The target was a DUF2937 domain-containing protein from Pannonibacter.

Target sequence: MMLARPVALAFGLLAGITASQLPEFAQQYRQRLGGAIDALQTVMLQAAEDAQRSGLDVDGAIARLKASGDQLVAAQGRSLEEIGDRLANMRAEREAYAEADEFGRLLVFLTSADRELARRTYDDFEPAVPVTAEGILTGILGLFAGLGSLRISGAFLRGLWRVFGPRRSATR

Starting minibinder sequence: MEMKEFIQMKIDLVEVIRKTVEESGDPNAETIVAFTDEFLDLLRRGKSQELPPADLALELIGVTARYNKWVEENS

Here is the predicted structure of the unmutated complex.
Amino acid sequence: MMLARPVALAFGLLAGITASQLPEFAQQYRQRLGGAIDALQTVMLQAAEDAQRSGLDVDGAIARLKASGDQLVAAQGRSLEEIGDRLANMRAEREAYAEADEFGRLLVFLTSADRELARRTYDDFEPAVPVTAEGILTGILGLFAGLGSLRISGAFLRGLWRVFGPRRSATR
Amino acid sequence: MEMKEFIQMKIDLVEVIRKTVEESGDPNAETIVAFTDEFLDLLRRGKSQELPPADLALELIGVTARYNKWVEENS
């Protein structure tokens, strides 16, 4: 009972910090969506032209590739099918953004974002973590240090060092 | 800082909380540790990208709400 409320405060602050990063992440995802659509469309247009030279539409070409006894050829058919599905979903997503207000665009992102594009956006994302977020995390740590035996992990110390330690040399 | 490093800082902090609660002698320590383990699992799955950032945020809010309800019912 004595520790339940400090833990509740810690959970709330950590969840709040995590949620506060979503609008910026969603904005960076949307900035990439048009380029991703263009790239996938180029692949699918090429595939459609190749299929037409064999007397097929792209769906027929995909079906033929997938039916091949050669595992490499069949895998290429599945990959092409996946690209087509992603392109269709991304186009629908872009249309939904165009019809939404600012709140609606966050909702579209939360419900419809392409997993691979979101993962790529995540890999490049450096959240604008305010000094108050680091202060809150450090304050939670200090609270629990005062309540009991505490071991600060090397990863936490390395994280603090990156934020509060020597500045990036780009300033010289 | 990279997002995975920031999530790791949160993981490390919650691991400290877990250890403090576990060693505290609090009569509710076992239940609090169980909620803390749920919270850690979500953070780790977010770090590995198994759980997308939007789902991570929603799941953390959800476990926090369930924990707060438990606290209120047992206060």
């Amino acid at each position: 009972m004595m520790l339940a409320r400090p833990v509740a405060l810690a959970f709330g602050l950590l969840a709040g910090i995590t949620a506060s990063q979503l609008p910026e992440f969603a904005q960076q995802y949307r900035q990439r969506l048009g380029g991703a659509i263009d790239a996938l469309q180029t692949v699918m247009l090429q595939a459609a032209e190749d299929a037409q030279r064999s007397g097929l539409d792209v769906d027929g070409a995909i079906a033929r590739l997938k039916a091949s006894g050669d595992q490499l050829v069949a895998a290429q058919g599945r990959s092409l099918e996946e690209i087509g599905d992603r392109l269709a979903n991304m186009r629908a997503e872009r249309e939904a953004y165009a019809e939404a207000d600012e709140f609606g665009r966050l909702l579209v992102f939360l419900t419809s974002a392409d997993r691979e594009l979101a993962r790529r956006t995540y890999d490049d994302f450096e959240p604008a973590v305010p000094v108050t977020a680091e202060g809150i995390l450090t304050g939670i740590l200090g609270l629990f240090a005062g309540l009991g035996s505490l071991r600060i992990s090397g990863a936490f110390l390395r994280g603090l060092w990156r934020v509060f330690g020597p500045r990036r040399s780009a300033t010289r | 800082m990279e997002m995975k490093e920031f999530i790791q800082m949160k993981i490390d902090l919650v691991e400290v909380i877990r250890k403090t609660v576990e060693e505290s002698g609090d009569p509710n320590a076992e239940t609090i540790v169980a909620f803390t383990d749920e919270f850690l699992d979500l953070l780790r799955r977010g770090k590995s990208q198994e759980l997308p950032p939007a789902d991570l945020a929603l799941e953390l809010i959800g476990v926090t709400a369930r924990y707060n309800k438990w606290v209120e019912e047992n206060s």

All structures and binding outcomes described here were computational predictions, and none was measured experimentally.

The first step, E2S, was predicted to improve binding. In the binder's N-terminal loop, glutamate had only grazed target F125, and serine made similarly faint contact with F125 and P127. Nearby, binder F6 replaced M3 against target P127, binder K4 met target Y122, and binder K47 gained a backbone hydrogen bond with that tyrosine. The small, uncharged side chain may therefore have helped indirectly, by letting other residues settle against the target. The E2S variant became the incumbent.

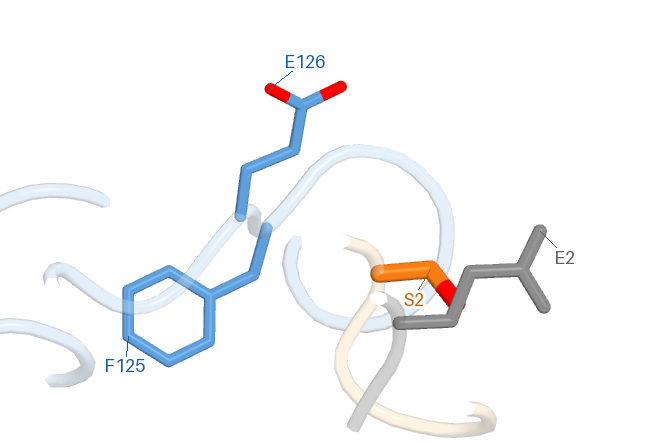
E2S beside target F125 and E126, with the old side chain in gray, the new one in orange and target residues in blue. The close-ups each come from a single predicted structure, whose polar contacts are dashed; the text counts only contacts that most of the models share.

P53R, in the binder's third helix, was computed to be unfavorable and was discarded. Proline had rested against target F25 and Y122. Arginine kept those contacts and added hydrogen bonds to target Q21 and the backbone of T18, but binder F6 left target P127 and the bond between binder K47 and target Y122 disappeared. The new hydrogen bonds perhaps could not repay the cost of placing a charge in a partly aromatic site.

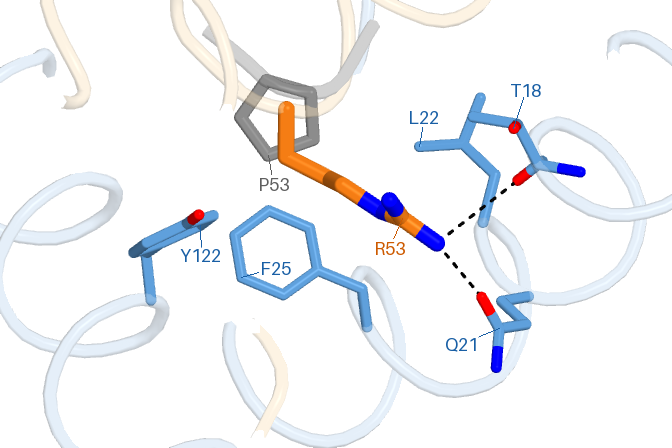
P53R among target T18, Q21, L22, F25 and Y122.

Further along that helix, L60K was predicted to impair binding severely. Leucine had covered target A15 and T18, whereas lysine hydrogen-bonded to T18 and gave up A15. Binder L56 also lost target T18, and binder K4 and K47 lost target Y122. Stripping water from a charged amine is costly, which probably made lysine a poor substitute against this helical face. L60 was retained.

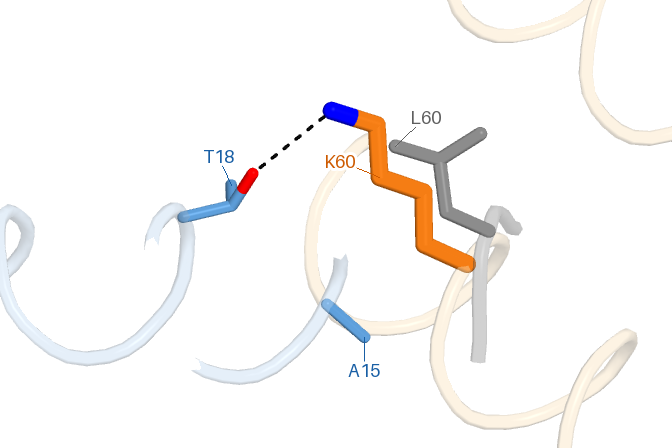
L60K opposite target A15 and T18.

The mutation L13F, in the first helix, was computed to be neutral. Leucine had lain against target L137, I140 and L141, and phenylalanine exchanged I140 for target L14, apparently trading one hydrophobic contact for a comparable one. A salt bridge also formed between binder D12 and target R162, without net benefit, and the incumbent stood.

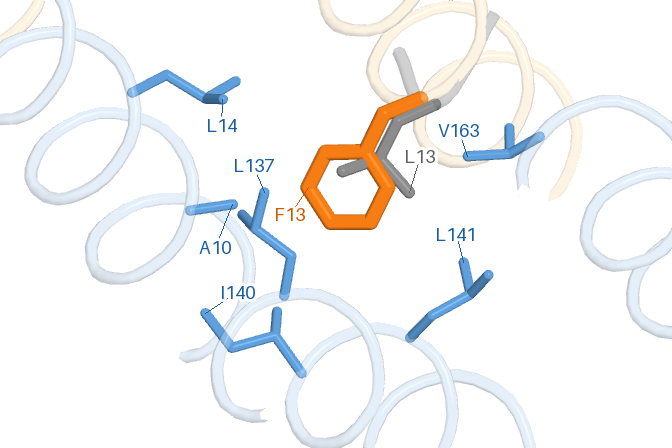
L13F with target L14, L137, I140 and L141.

At the binder's C-terminus, S75D left predicted binding essentially unchanged and was not kept. Serine had brushed target M1 and R5, while aspartate formed a salt bridge with R5. An ion pair at a mobile chain end competes with water, which may explain why it added so little.

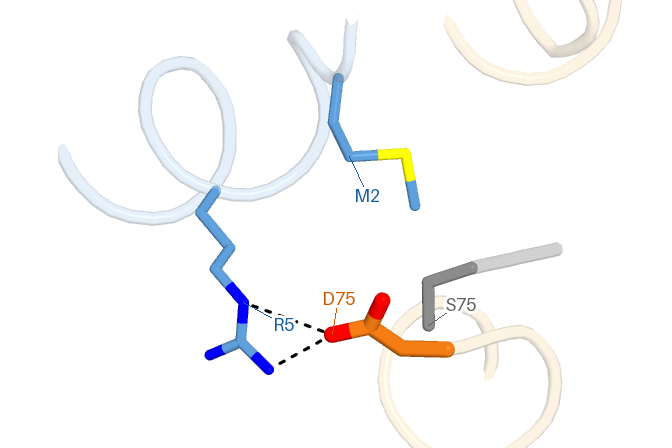
S75D near target M2 and R5.

The next step, L13V, was computed to be neutral. The shorter side chain held target L137 and I140 but no longer reached L141. New contacts elsewhere may have compensated: binder M9 met target L137, binder I17 met target V7, and binder T20 hydrogen-bonded to the backbone of target F144. The incumbent kept its leucine.

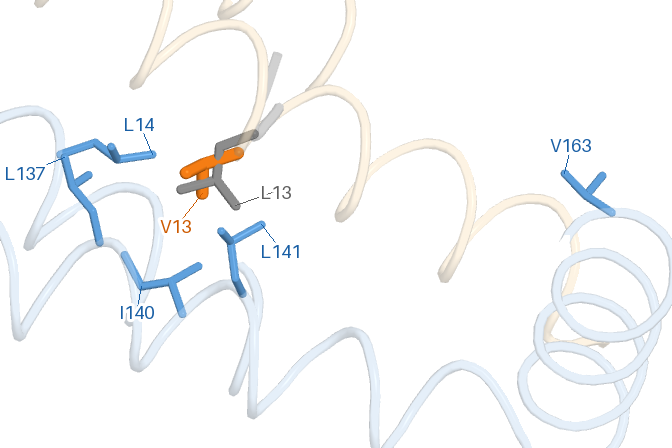
L13V with target L14, L137, I140 and L141.

In the second helix, F35Y was predicted to make little difference. Phenylalanine had sat against target F11, which tyrosine scarcely reached, while binder K19 gained a contact with target L150. A looser fit here seemed tolerable, possibly because binder F39, T64 and Y67 still surrounded F11. The mutation was not carried forward.

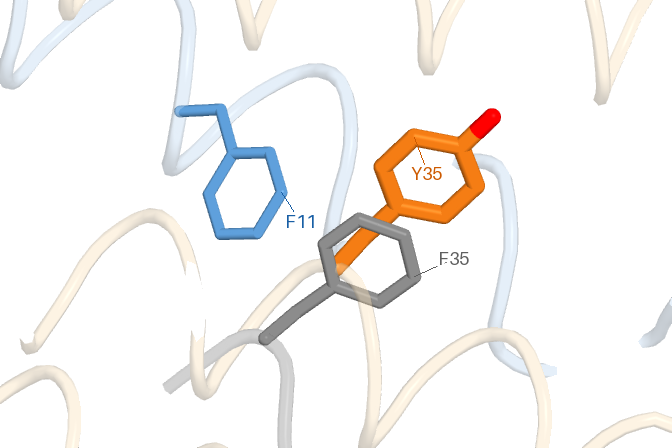
F35Y next to target F11.

G46Y, near the end of the same helix, was predicted to impair binding. Glycine had made a backbone hydrogen bond with target Y122, and the new tyrosine leaned on that residue instead. Binder K4 and K47 also lost their interactions with Y122, and binder M3 replaced F6 at target P127. The absence of a side chain probably allowed a close backbone approach that a bulky ring obstructed, and glycine stayed.

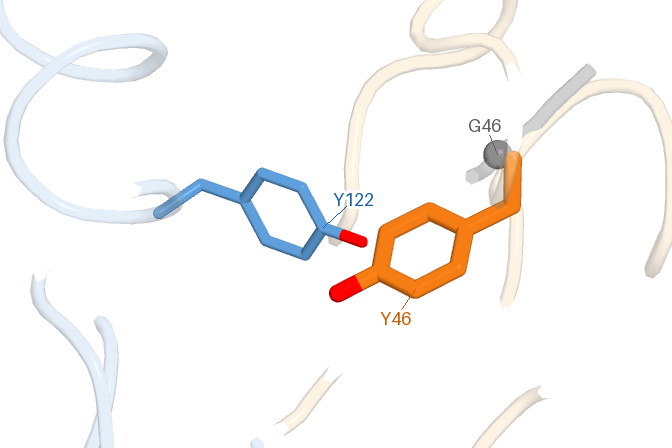
G46Y beside target Y122.

With L13M, predicted binding remained about level with the incumbent, which was retained. Methionine preserved the contacts with target L137 and L141 and reached F164 in place of I140. Taken with phenylalanine and valine, this suggested that the nonpolar patch accepted hydrophobic side chains of quite different shapes.

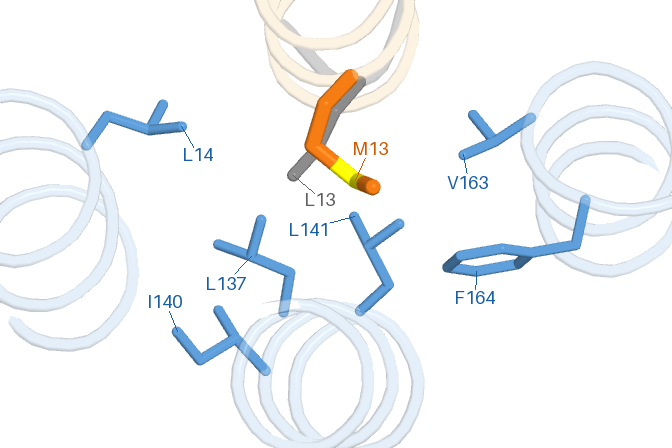
L13M among target L137, I140, L141 and F164.

The charge reversal E23R, in the first helix, was computed to be neutral and was not adopted. Neither glutamate nor arginine made a persistent contact with the target, so the sign of the charge presumably mattered little there.

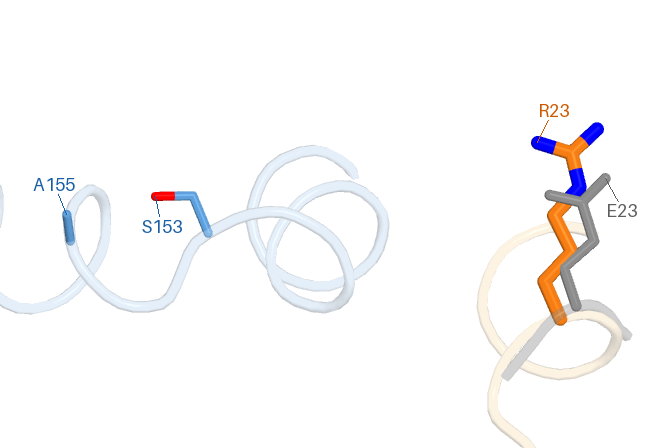
E23R with target S153 and A155.

Q49M, in the loop between the second and third helices, had no appreciable effect on predicted binding. Glutamine had contacted target Y122 and hydrogen-bonded to D123. Methionine gave up that bond but lay along target A118, R119 and Y122, and binder M3 regained target P127. Broader packing seemed to balance the lost polar interaction, and Q49 remained.

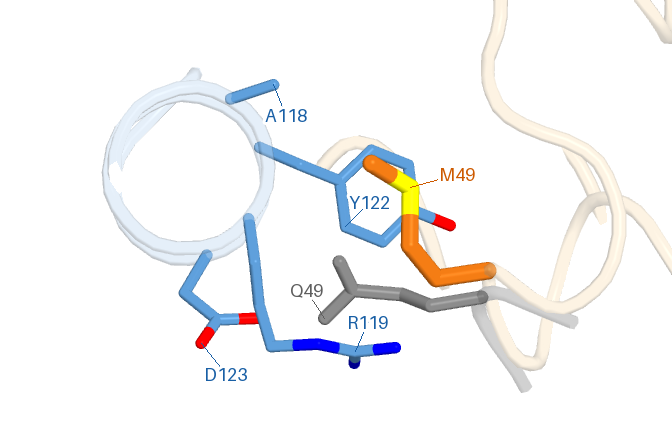
Q49M alongside target A118, R119, Y122 and D123.

At the end of the first helix, S24N was computed to be neutral. Serine and asparagine, both small and polar, each touched target L3, and an added contact between binder I17 and target V7 brought no evident advantage. The incumbent was unchanged.

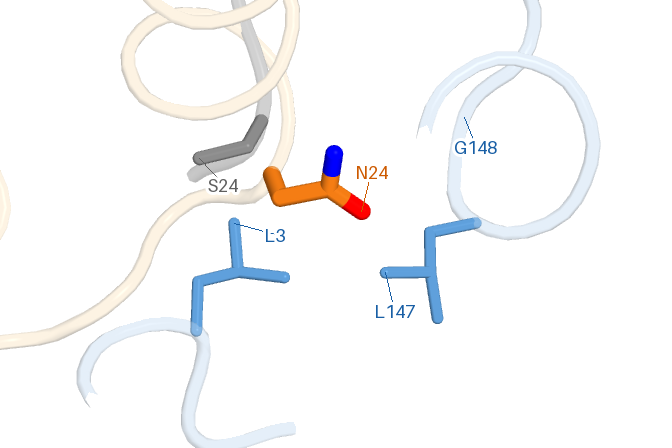
S24N near target L3, L147 and G148.

The mutation P53K was predicted to impair binding and was set aside. Lysine retained proline's contacts with target F25 and Y122, and it both lay against and hydrogen-bonded to Q21. As with arginine, binder M3 replaced F6 at target P127, and binder K47 lost its bond with target Y122. The shared pattern suggested that a long, positively charged side chain suited this site poorly even when it found a polar partner.

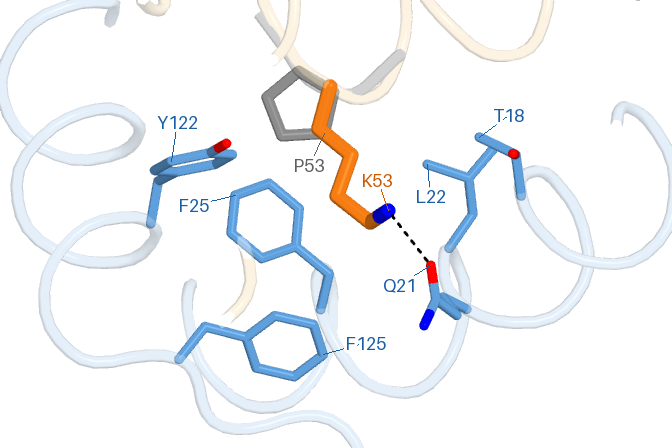
P53K among target T18, Q21, L22, F25, Y122 and F125.

F39K, in the middle of the second helix, was computed to be unfavorable. Phenylalanine had spanned target F11 and L14, but lysine reached only F11. Binder K10 also lost target L14, and binder L56 and A57 lost target T18, while new contacts arose at target L3 and V7. The likely cost was the replacement of a broad hydrophobic surface by a charged chain facing nonpolar residues. F39 was kept.

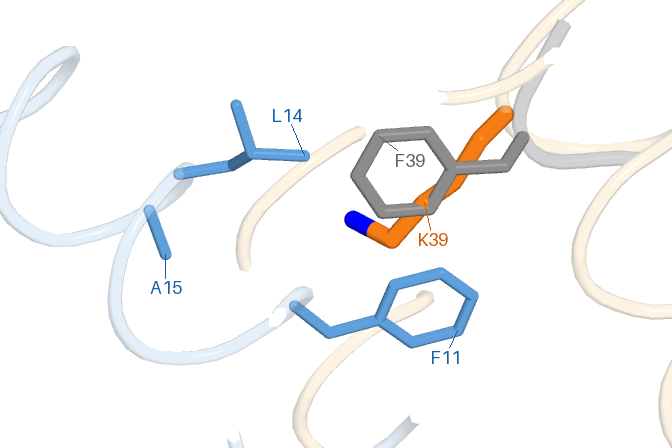
F39K opposite target F11, L14 and A15.

Shortening a first-helix side chain through I17V left computed binding much as it was. Both isoleucine and valine contacted target F144, so the extra carbon appeared dispensable, but the variant did not displace the incumbent.

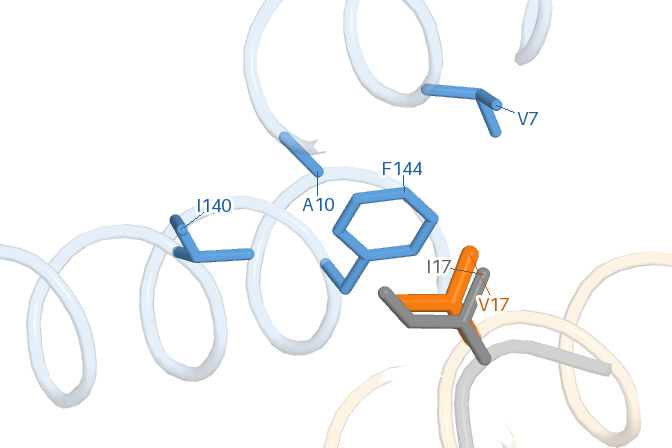
I17V with target V7, A10, I140 and F144.

The mutation P53F was predicted to improve binding greatly. Where proline had met target F25 and Y122, phenylalanine nestled against T18, Q21, L22 and F25, and binder M3 also gained target F25. This came despite the loss of target T18's hydrogen bond with binder K10 and its contacts with binder L56 and A57. Unlike arginine and lysine, the ring presumably filled the site without burying a charge, and it left the interactions of binder F6 with target P127 and binder K47 with target Y122 intact. The variant became the incumbent.

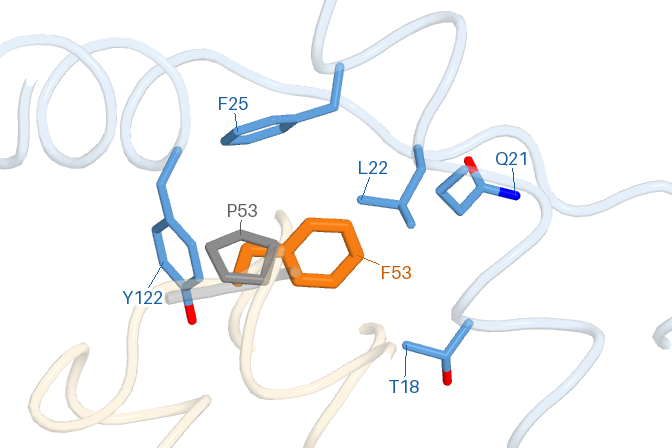
P53F among target T18, Q21, L22, F25 and Y122.

The best design overall thus carried E2S and P53F. It was predicted to bind far better than the starting design, and its interface was modelled with confidence.

Final minibinder sequence: MSMKEFIQMKIDLVEVIRKTVEESGDPNAETIVAFTDEFLDLLRRGKSQELPFADLALELIGVTARYNKWVEENS

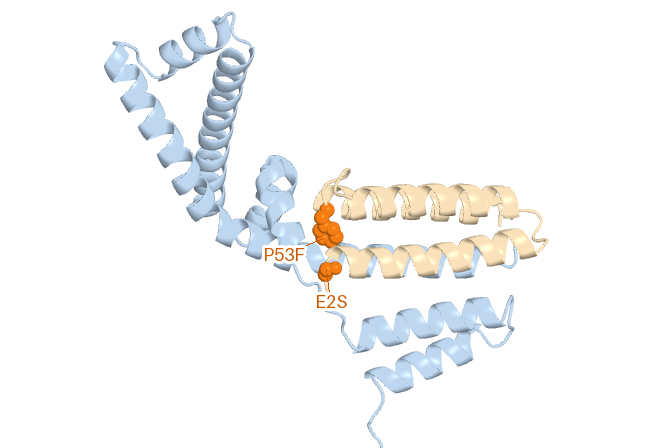
The whole final complex, with the target in pale blue, the binder in pale orange and the side chains of binder S2 and F53 as orange spheres.

Taken together, the predictions favored a binder that laid hydrophobic side chains along the target's N-terminal helical stretch, from L3 to F25. The strongest preferences were for phenylalanine at binder position 53, against target T18, Q21, L22 and F25, and for leucine over lysine at position 60, against target A15 and T18. Phenylalanine was also preferred to lysine at position 39, across target F11 and L14. Binder Y67 and D26 hydrogen-bonded to the backbone near the target's N-terminus, although their importance was not tested. Around target Y122 and P127, the predictions favored small residues, serine at binder position 2 and glycine at 46, together with backbone hydrogen bonds linking binder G46 and K47 to Y122.

Binder positions 13 and 17 tolerated the hydrophobic alternatives tried, and the mutations at 23, 24, 35, 49 and 75 made little difference. The changes to avoid, by these predictions, were positive charge at 39, 53 or 60 and bulk at 46. An added hydrogen bond or salt bridge was not in itself enough to improve predicted binding.